# Editing a nanobody against a CHRD domain-containing protein

The surface this nanobody covered lay mostly on β-strands of a CHRD domain-containing protein from Gemmatimonadota, where aliphatic and aromatic side chains sat among a few charged ones.

Target: MTLSRRSARAAGTLLLLASASLTACDDETTAPAPERYVLALTGAAERPNAVVTNASGSAVLTVLGKDSIEYLMYVANGDSITASHIHAADANSSGPIMVFTFGGPVIGRVDGVFRYGYITRGGTFSGAFTFDSVLTRMRAGTAYLNVHSRKYAPGELRGQIVR

Starting nanobody: QVKLEESGGGLVQAGGSLRLSCAASERSLDRYAVAWFRQAPGAEREFVAVIIGISGITYYADSVKGRFTISRDNAKVTVYLQMNNLKREDTAVYFCAVARALDLANDPEQYDYWGQGTQVTVSS

Modelled complex:
Amino acid sequence: MTLSRRSARAAGTLLLLASASLTACDDETTAPAPERYVLALTGAAERPNAVVTNASGSAVLTVLGKDSIEYLMYVANGDSITASHIHAADANSSGPIMVFTFGGPVIGRVDGVFRYGYITRGGTFSGAFTFDSVLTRMRAGTAYLNVHSRKYAPGELRGQIVR
Amino acid sequence: QVKLEESGGGLVQAGGSLRLSCAASERSLDRYAVAWFRQAPGAEREFVAVIIGISGITYYADSVKGRFTISRDNAKVTVYLQMNNLKREDTAVYFCAVARALDLANDPEQYDYWGQGTQVTVSS
């Protein structure tokens, strides 16, 4: 029996993991945990220069089969949001847009769920990027989610997509 | 087209509880945002709560946080609103609504399909 629990966060090497079990039933087949990325969106993560802002956010991306990625984005204290995208770069640099998560029109104010939608294999991608490019980079930690605003056109809130 | 049917409304005393249900004609609701809105007489529709997509993440209006809980039963293709510690100002017609994508979850214009509503009346 496998549990994802709020078990003790002890730092000890061998202390870990109280396991508890029952014997016999070998039908332990459960659906695997979904491939999911949870990230904070902050001005401090912007590159090459961090952005000082009162806005913040978070996102959840869930890979669904081979053909889509569900995304959910929260923004607190958002003002004049113009776009959001997934970009190709490591955490220390900026890179090109791979795909839009929001393309406008400008949203004047956000405090809550900013965006919910899907990236699909049949969708539209920037340049030579494809659904597989996006997925490969998400898995490699070389993609980031970015929210752009009128005040910070190059980006206001950023989060690297890592597990 | 998604058909939605709310139930579970009624008359309840302040401090009491009700559980609303929103049953859908779809095979699944886990690829939708499913929200509850409410409308008091003479008022605009007001966002109450939403449960979103495969992750099932929830978001609540400030006026109901801590008192209301939205949940989803994927097998029954039904979303619930558990309403506890009801107040007179919670009196309204409650609607469920669904969207496949949203720009702002609290904007009723973002929702594509709506139920007919169920009345909740909280007596003092």
């Amino acid at each position: 029996m496998t549990l994802s629990r709020r078990s003790a966060r002890a730092a000890g090497t061998l202390l870990l993991l109280a396991s508890a079990s029952l014997t016999a039933c070998d039908d332990e087949t459960t659906a695997p945990a979904p491939e999911r990325y949870v990230l904070a969106l902050t001005g401090a993560a912007e590159r090459p220069n961090a952005v000082v802002t009162n806005a913040s956010g978070s996102a959840v991306l869930t890979v669904l089969g081979k053909d889509s990625i569900e995304y959910l984005m929260y923004v607190a204290n958002g003002d004049s949001i113009t776009a959001s995208h997934i970009h190709a770069a490591d955490a220390n640099s900026s890179g090109p847009i791979m795909v839009f998560t929001f393309g406008g029109p400008v949203i004047g104010r956000v405090d809550g769920v900013f965006r919910y939608g899907y990236i699909t294999r049949g969708g539209t991608f920037s340049g030579a990027f494809t659904f597989d490019s996006v997925l490969t980079r998400m898995r490699a930690g070389t993609a980031y989610l970015n929210v752009h605003s009128r005040k910070y056109a190059p980006g206001e809130l950023r989060g690297q997509i890592v597990r | 087209q998604v058909k939605l049917e709310e139930s579970g409304g009624g008359l309840v005393q302040a401090g009491g509880s009700l559980r609303l249900s929103c049953a859908a004609s779809e095979r699944s609701l886990d690829r939708y945002a499913v929200a509850w809105f409410r409308q008091a007489p003479g008022a605009e529709r007001e966002f109450v709560a939403v449960i979103i997509g495969i992750s099932g993440i929830t978001y609540y209006a400030d006026s109901v946080k801590g008192r209301f809980t939205i949940s989803r039963d994927n097998a029954k293709v039904t979303v619930y609103l558990q309403m506890n510690n009801l107040k007179r100002e919670d009196t309204a017609v409650y609607f469920c609504a669904v969207a496949r994508a949203l720009d702002l979850a609290n904007d009723p214009e973002q929702y594509d399909y709506w139920g007919q509503g169920t009345q909740v009346t909280v007596s003092s």

Both chains are numbered sequentially, without an antibody numbering scheme. All structures and binding changes came from a prediction model, with nothing measured at the bench. Each trial edited the current lead, initially the starting nanobody, and edits were carried forward only where stated.

## CDR2 and the central strands

Trial 1 combined G53->K and Y59->N. Binder G53 had grazed target E70 and Y116, while Y59 had rested against target Y74, G112 and V113 and hydrogen-bonded to the D111 backbone. The modelled interface deteriorated sharply. No reliable placement emerged, perhaps because lysine crowded the site or asparagine could not replace the ring.

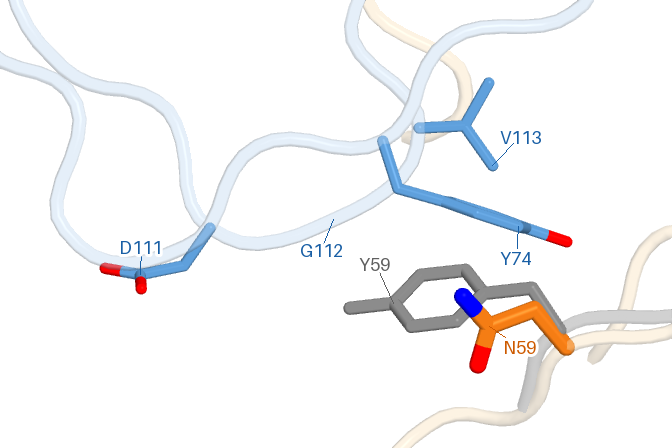
Y59->N overlaid on the earlier pose near target Y74, D111, G112 and V113, with the old side chain gray, the new orange and target residues blue. Dashes in these pictures mark polar contacts in a single prediction; a bond that most other predictions lack is treated as absent in the text.

Trial 2 made G53->I, I57->T and R100->K. Binder I57 had lain against target V60 and L72, and R100 had brushed Y116 and Y118. Binding was predicted to be much weaker. The model could not settle on a pose, possibly reflecting bulk at 53 or lost hydrophobic surface at 57.

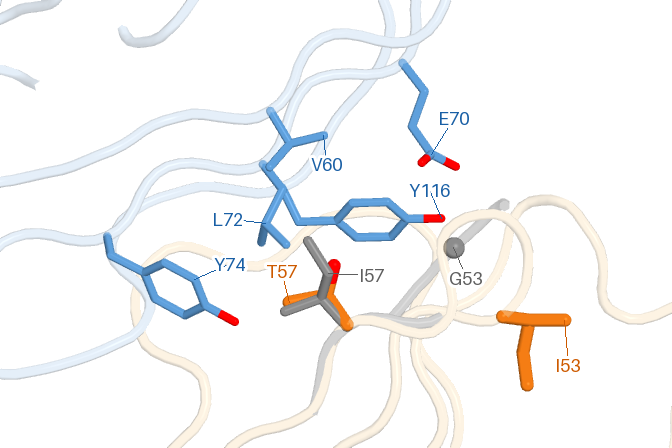
I57->T and G53->I overlaid on the earlier pose near target V60, E70, L72 and Y116.

## CDR3, CDR1 and the strand around target Y116

Trial 3 paired A101->S with D103->N. Binder A101 had skimmed target R115, Y116 and G117; D103 had contacted target F102 and formed a salt bridge with R115. The variant was predicted to bind more tightly and became the current lead. Serine stayed peripheral, while asparagine kept the ring contact and hydrogen-bonded to R115. A neutral amide may be easier to bury beside phenylalanine, though neither edit was isolated.

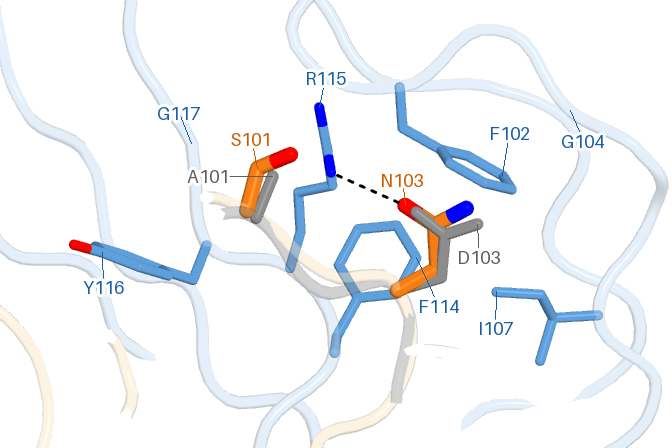
D103->N and A101->S near target F102, R115 and Y116.

Trial 4 introduced Y32->G, R100->G and L102->W. The backbones of binder Y32 and L102 had hydrogen-bonded to target Y116, L102 also bonding to R115, while R100 was marginal. The model rated binding far less likely. Those bonds vanished, as did binder R31's packing against target L64 and Y118. Tryptophan may have been too bulky, or the glycines too flexible.

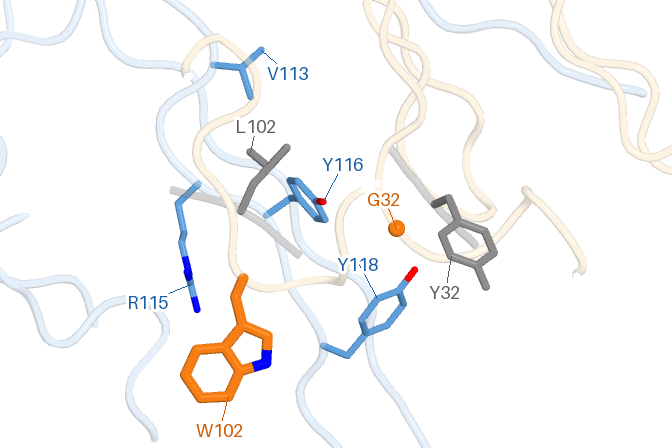
L102->W and Y32->G near target R115, Y116 and Y118.

Trial 5 made R31->Q, Y32->K and N103->E. Binder R31 had leaned on target L64 and Y118, Y32 had bonded to Y116, and N103 to R115. The combination was predicted to be strongly deleterious. Glutamate formed a salt bridge with R115 and the CDR1 backbone bonds survived, but glutamine lacked arginine's packing, which may have mattered more.

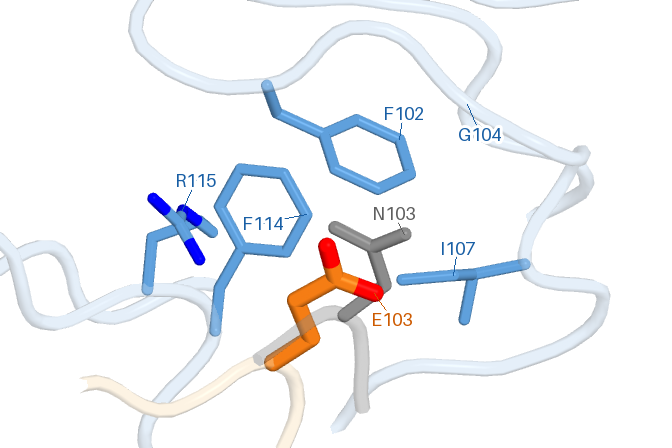
N103->E near target F102 and R115.

Trial 6 tested Y32->L and I54->N. Binder Y32 had bonded to target Y116 through its backbone; I54 had touched T62, L64 and E70. The pair was predicted to be neutral. Both backbone bonds persisted, and asparagine added a hydrogen bond to target R36, suggesting that 54 accepted a polar group and 32 did not need its ring.

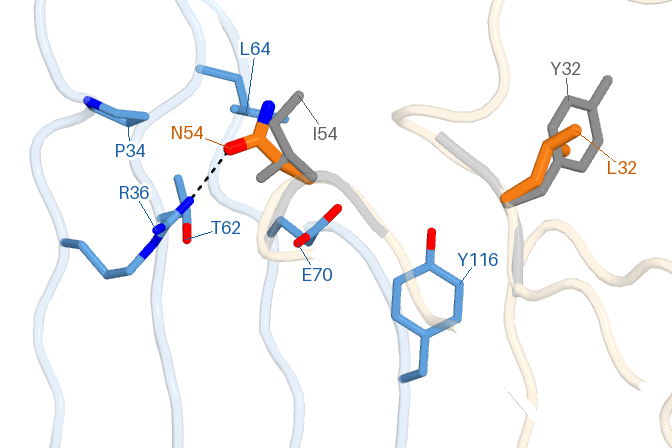
I54->N and Y32->L near target R36, T62, L64, E70 and Y116.

## The loops between target E70 and Y116

In trial 7, D30->E and G53->S changed two binder residues that had only grazed target E70, with G53 also near Y116. Predicted binding fell steeply. Neither replacement made lasting contact, and binder R31 and Y32 lost their backbone bonds to Y116. Even a small side chain at 53 may have displaced CDR1.

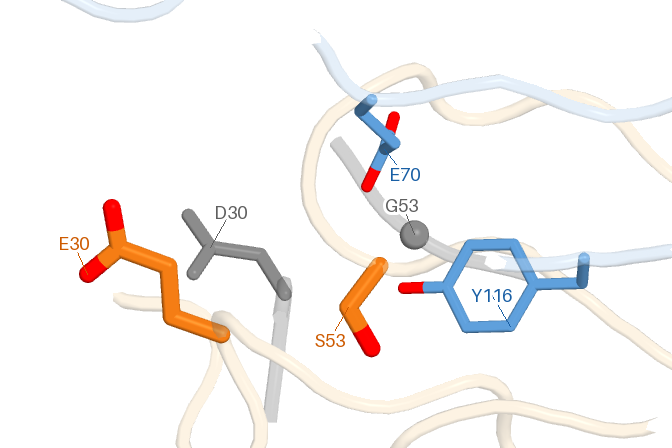
G53->S and D30->E near target E70 and Y116.

Trial 8 joined G53->R to S101->A, at positions lightly touching target E70 and R115 respectively. By the model, binding became much less likely. No dependable pose was found. Since alanine at 101 had been compatible with the starting interface, arginine was the likelier cause.

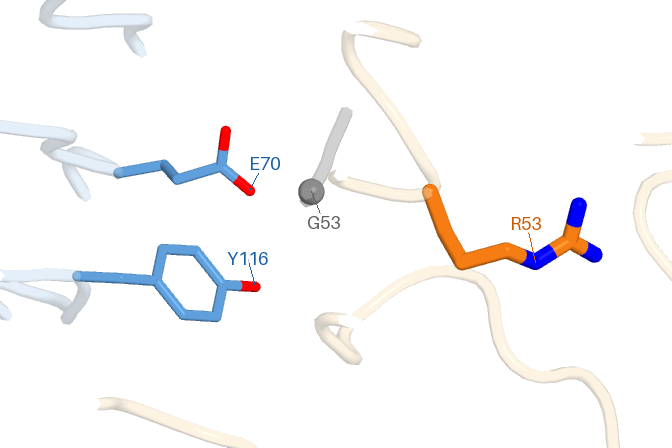
G53->R overlaid on the earlier pose near target E70 and Y116.

Trial 9 made A33->L and L102->M, where both binder side chains had pressed against target Y116. The modelled interface worsened greatly. Leucine at 33 still reached the ring, but methionine kept only backbone bonds, and CDR1 lost its bonds to Y116. The larger residue at 33 may have pushed its neighbours away.

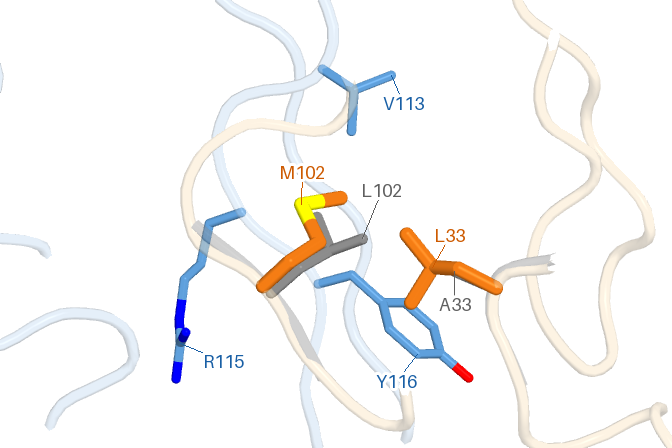
L102->M and A33->L near target R115 and Y116.

Trial 10 combined S55->R and A105->S. Binder S55 had skirted target R36, E70 and L72; A105 had both packed and paired backbones with V113. Much weaker binding was predicted. The new arginine lay against target R36, probably causing repulsion, and the backbone bond to V113 disappeared.

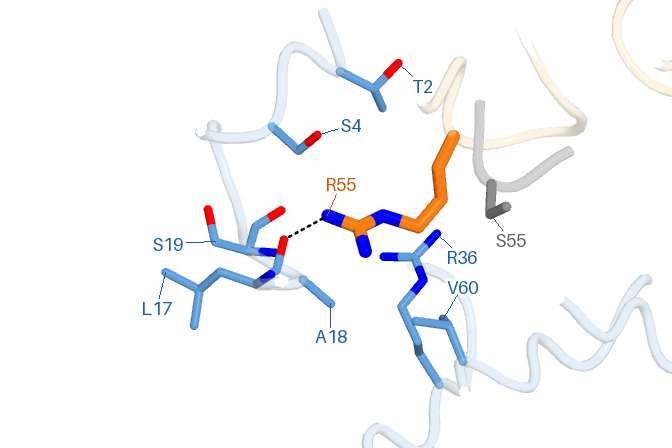
S55->R near target R36 and V60.

Trial 11 made R31->K and L102->I, replacing binder side chains that had met target L64 and Y118, and Y116, respectively. The edits were predicted to be deleterious. Isoleucine reproduced leucine's contacts, whereas lysine retained only backbone bonds, again hinting that arginine's packing was useful.

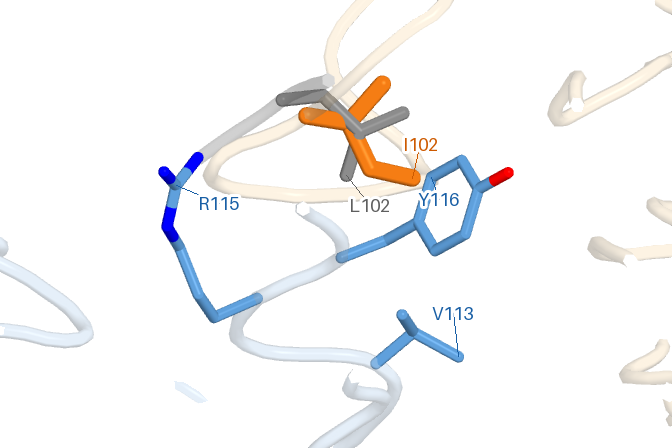
L102->I near target V113, R115 and Y116.

Trial 12 tried G53->Q and S101->P, both previously in faint contact with target Y116. The variant was predicted to bind far more weakly. Proline reached target R115, but CDR1 lost its Y116 bonds, as in trial 7, consistent with crowding at 53.

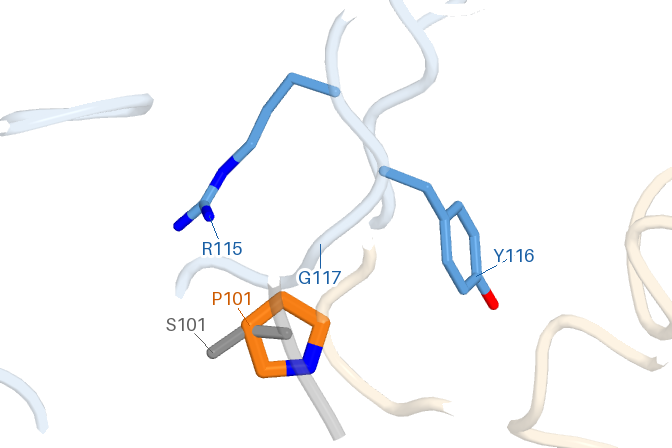
S101->P near target R115, Y116 and G117.

## CDR2 and CDR3 across the site

Trial 13 introduced I54->Y, S101->Q and L104->M. Binder I54 had contacted target T62, L64 and E70, S101 had brushed R115, and L104 had touched I107 and V110 while pairing backbones with F114. Predicted binding was essentially unchanged. Tyrosine reached target P34, glutamine bonded to R115, and methionine matched leucine's contacts, so these positions appeared permissive.

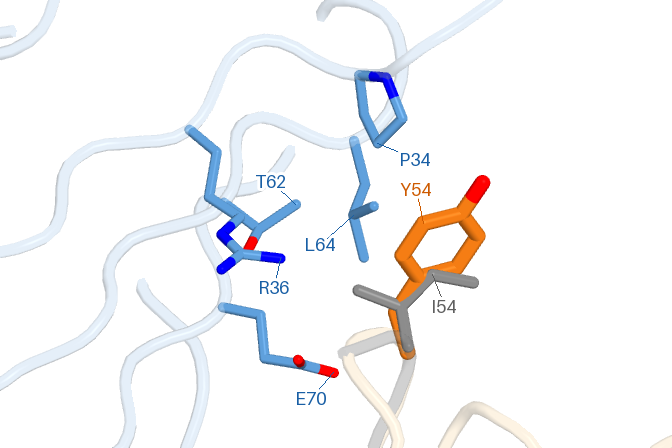
I54->Y near target P34, L64 and E70.

Trial 14 made S28->T, L102->F and A105->Y. Binder S28 had no stable partner, while L102 and A105 had paired backbones with target Y116 and V113. The model judged binding less likely. Both rings found packing, but backbone bonds to target R115 and V113 were lost, suggesting that bulk disturbed the pairing.

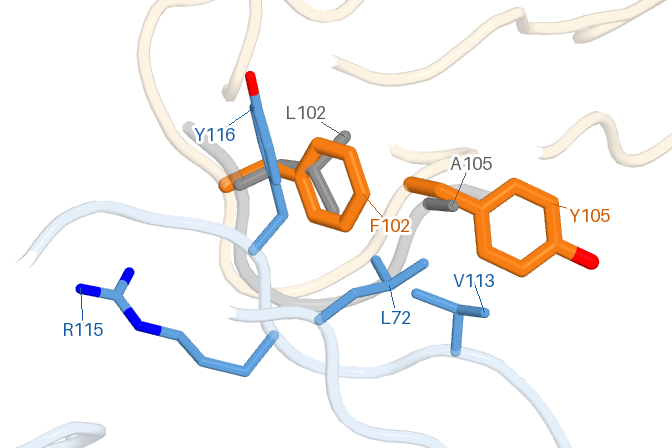
L102->F and A105->Y near target V113, R115 and Y116.

Trial 15 combined S55->Y, S101->I and L102->R. The binder serines had lightly touched target R36 and R115 respectively, and L102 had held Y116. The modelled interface deteriorated badly. The pose was uncertain; a positive charge beside target R115 was one plausible cause.

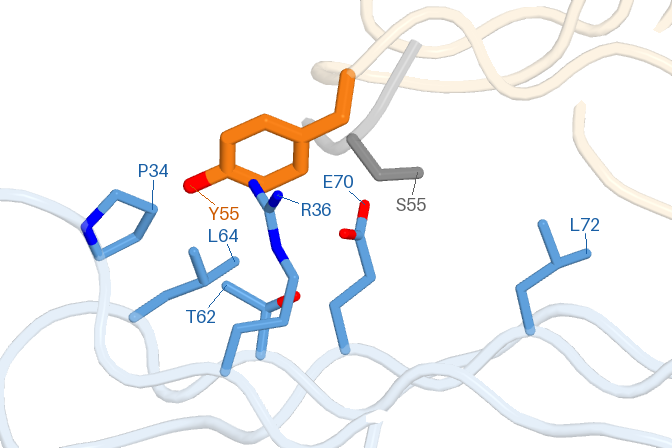
S55->Y near target R36, E70 and L72.

Trial 16 made G53->S, N103->D and A105->E, at positions adjoining target E70, R115 and V113 respectively. These were predicted to be highly deleterious. No trustworthy pose resulted. Besides replacing glycine, the edits put acids at two positions that had faced hydrophobic side chains, which may have added to the cost.

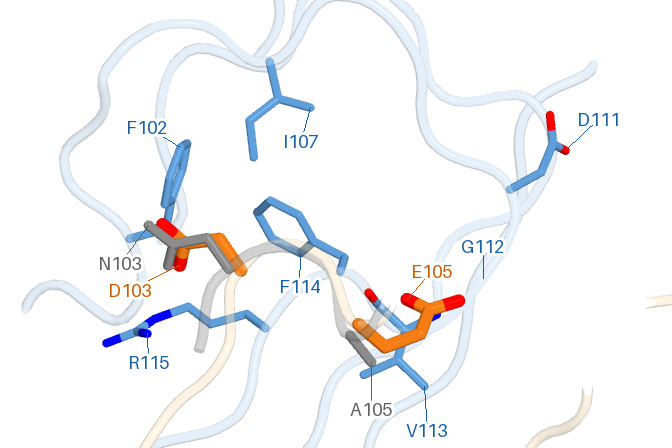
N103->D and A105->E overlaid on the earlier pose near target F102, V113 and R115.

Trial 17 introduced I52->F, S55->I and L104->G. Binder I52 had sat against target L72, V113 and Y116, S55 had grazed R36, E70 and L72, and L104 had touched I107 and V110. Tighter binding was predicted, making this the current lead. Phenylalanine kept the same partners, while isoleucine nestled against target V60, E70, Y71 and L72 and gained a backbone bond to E70. Glycine retained only the backbone bond to target F114, and CDR1 lost its Y116 bonds. The added hydrophobic burial plausibly outweighed these losses, though the edits were not separated.

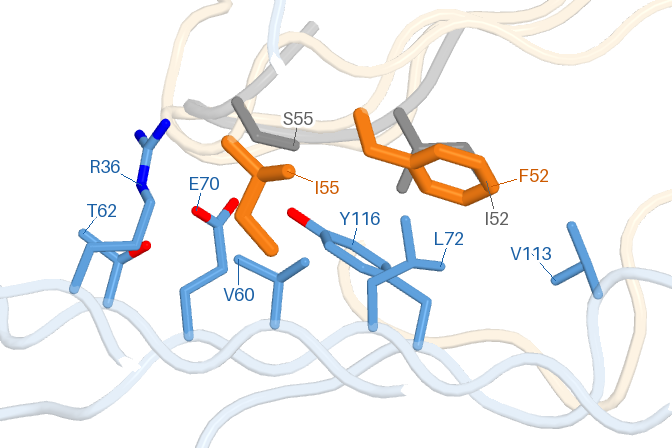
I52->F and S55->I near target V60, E70, L72, V113 and Y116.

Trial 18 paired A33->I with L102->A. Binder A33 had touched target Y116, and L102's backbone had bonded to R115 and Y116. Binding became far less likely, by the model. The pose shifted, the R115 bond disappeared, and binder I55 left target Y71. As in trial 9, enlarging 33 may have caused crowding.

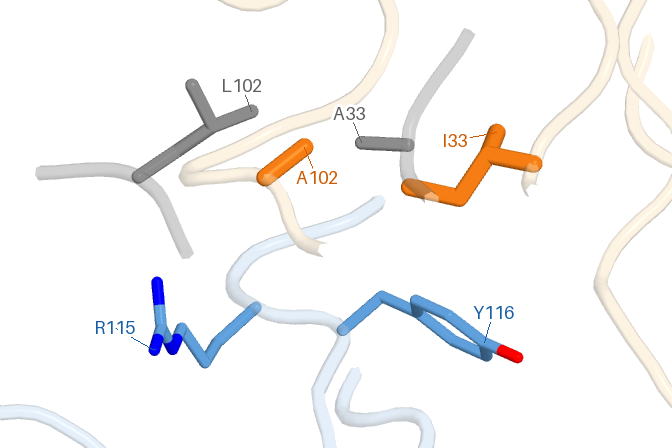
L102->A and A33->I near target R115 and Y116.

## What the target wants from a binder

The best design came from trial 17 and carried I52->F, S55->I, A101->S, D103->N and L104->G. Its modelled interface was confident, and it was predicted to bind much more tightly than the start.

Final nanobody: QVKLEESGGGLVQAGGSLRLSCAASERSLDRYAVAWFRQAPGAEREFVAVIFGIIGITYYADSVKGRFTISRDNAKVTVYLQMNNLKREDTAVYFCAVARSLNGANDPEQYDYWGQGTQVTVSS

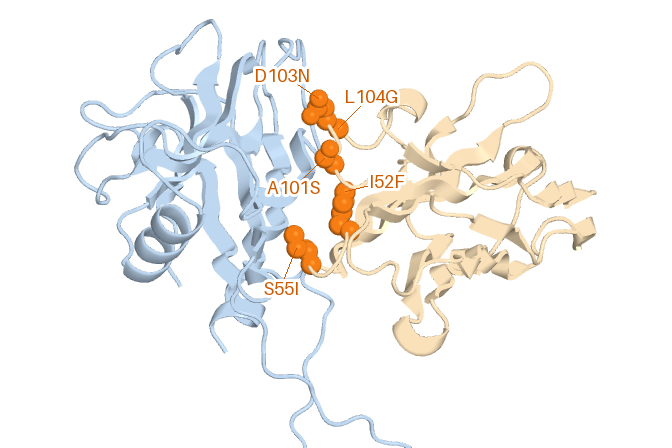
The final complex, with the target pale blue, the binder pale orange and changed side chains as orange spheres.

The predictions favored a hydrophobic CDR2, with binder F52, I55, I57 and Y59 covering target V60, L72, Y74, V113 and Y116. In CDR3 they favored backbone pairing from binder 102 and 104 to target Y116 and F114, with leucine at 102, neutral asparagine at 103 beside target F102 and R115, and small alanine at 105. In CDR1 they favored arginine at 31 against target L64 and alanine at 33 against Y116. Binder positions 32, 54, 101 and 104 tolerated some variety.

Every variant replacing binder G53 or L102 was predicted to bind more weakly, although always alongside other edits. The predictions also argued against bulk at 33 or 105 and positive charge near target R36 or R115.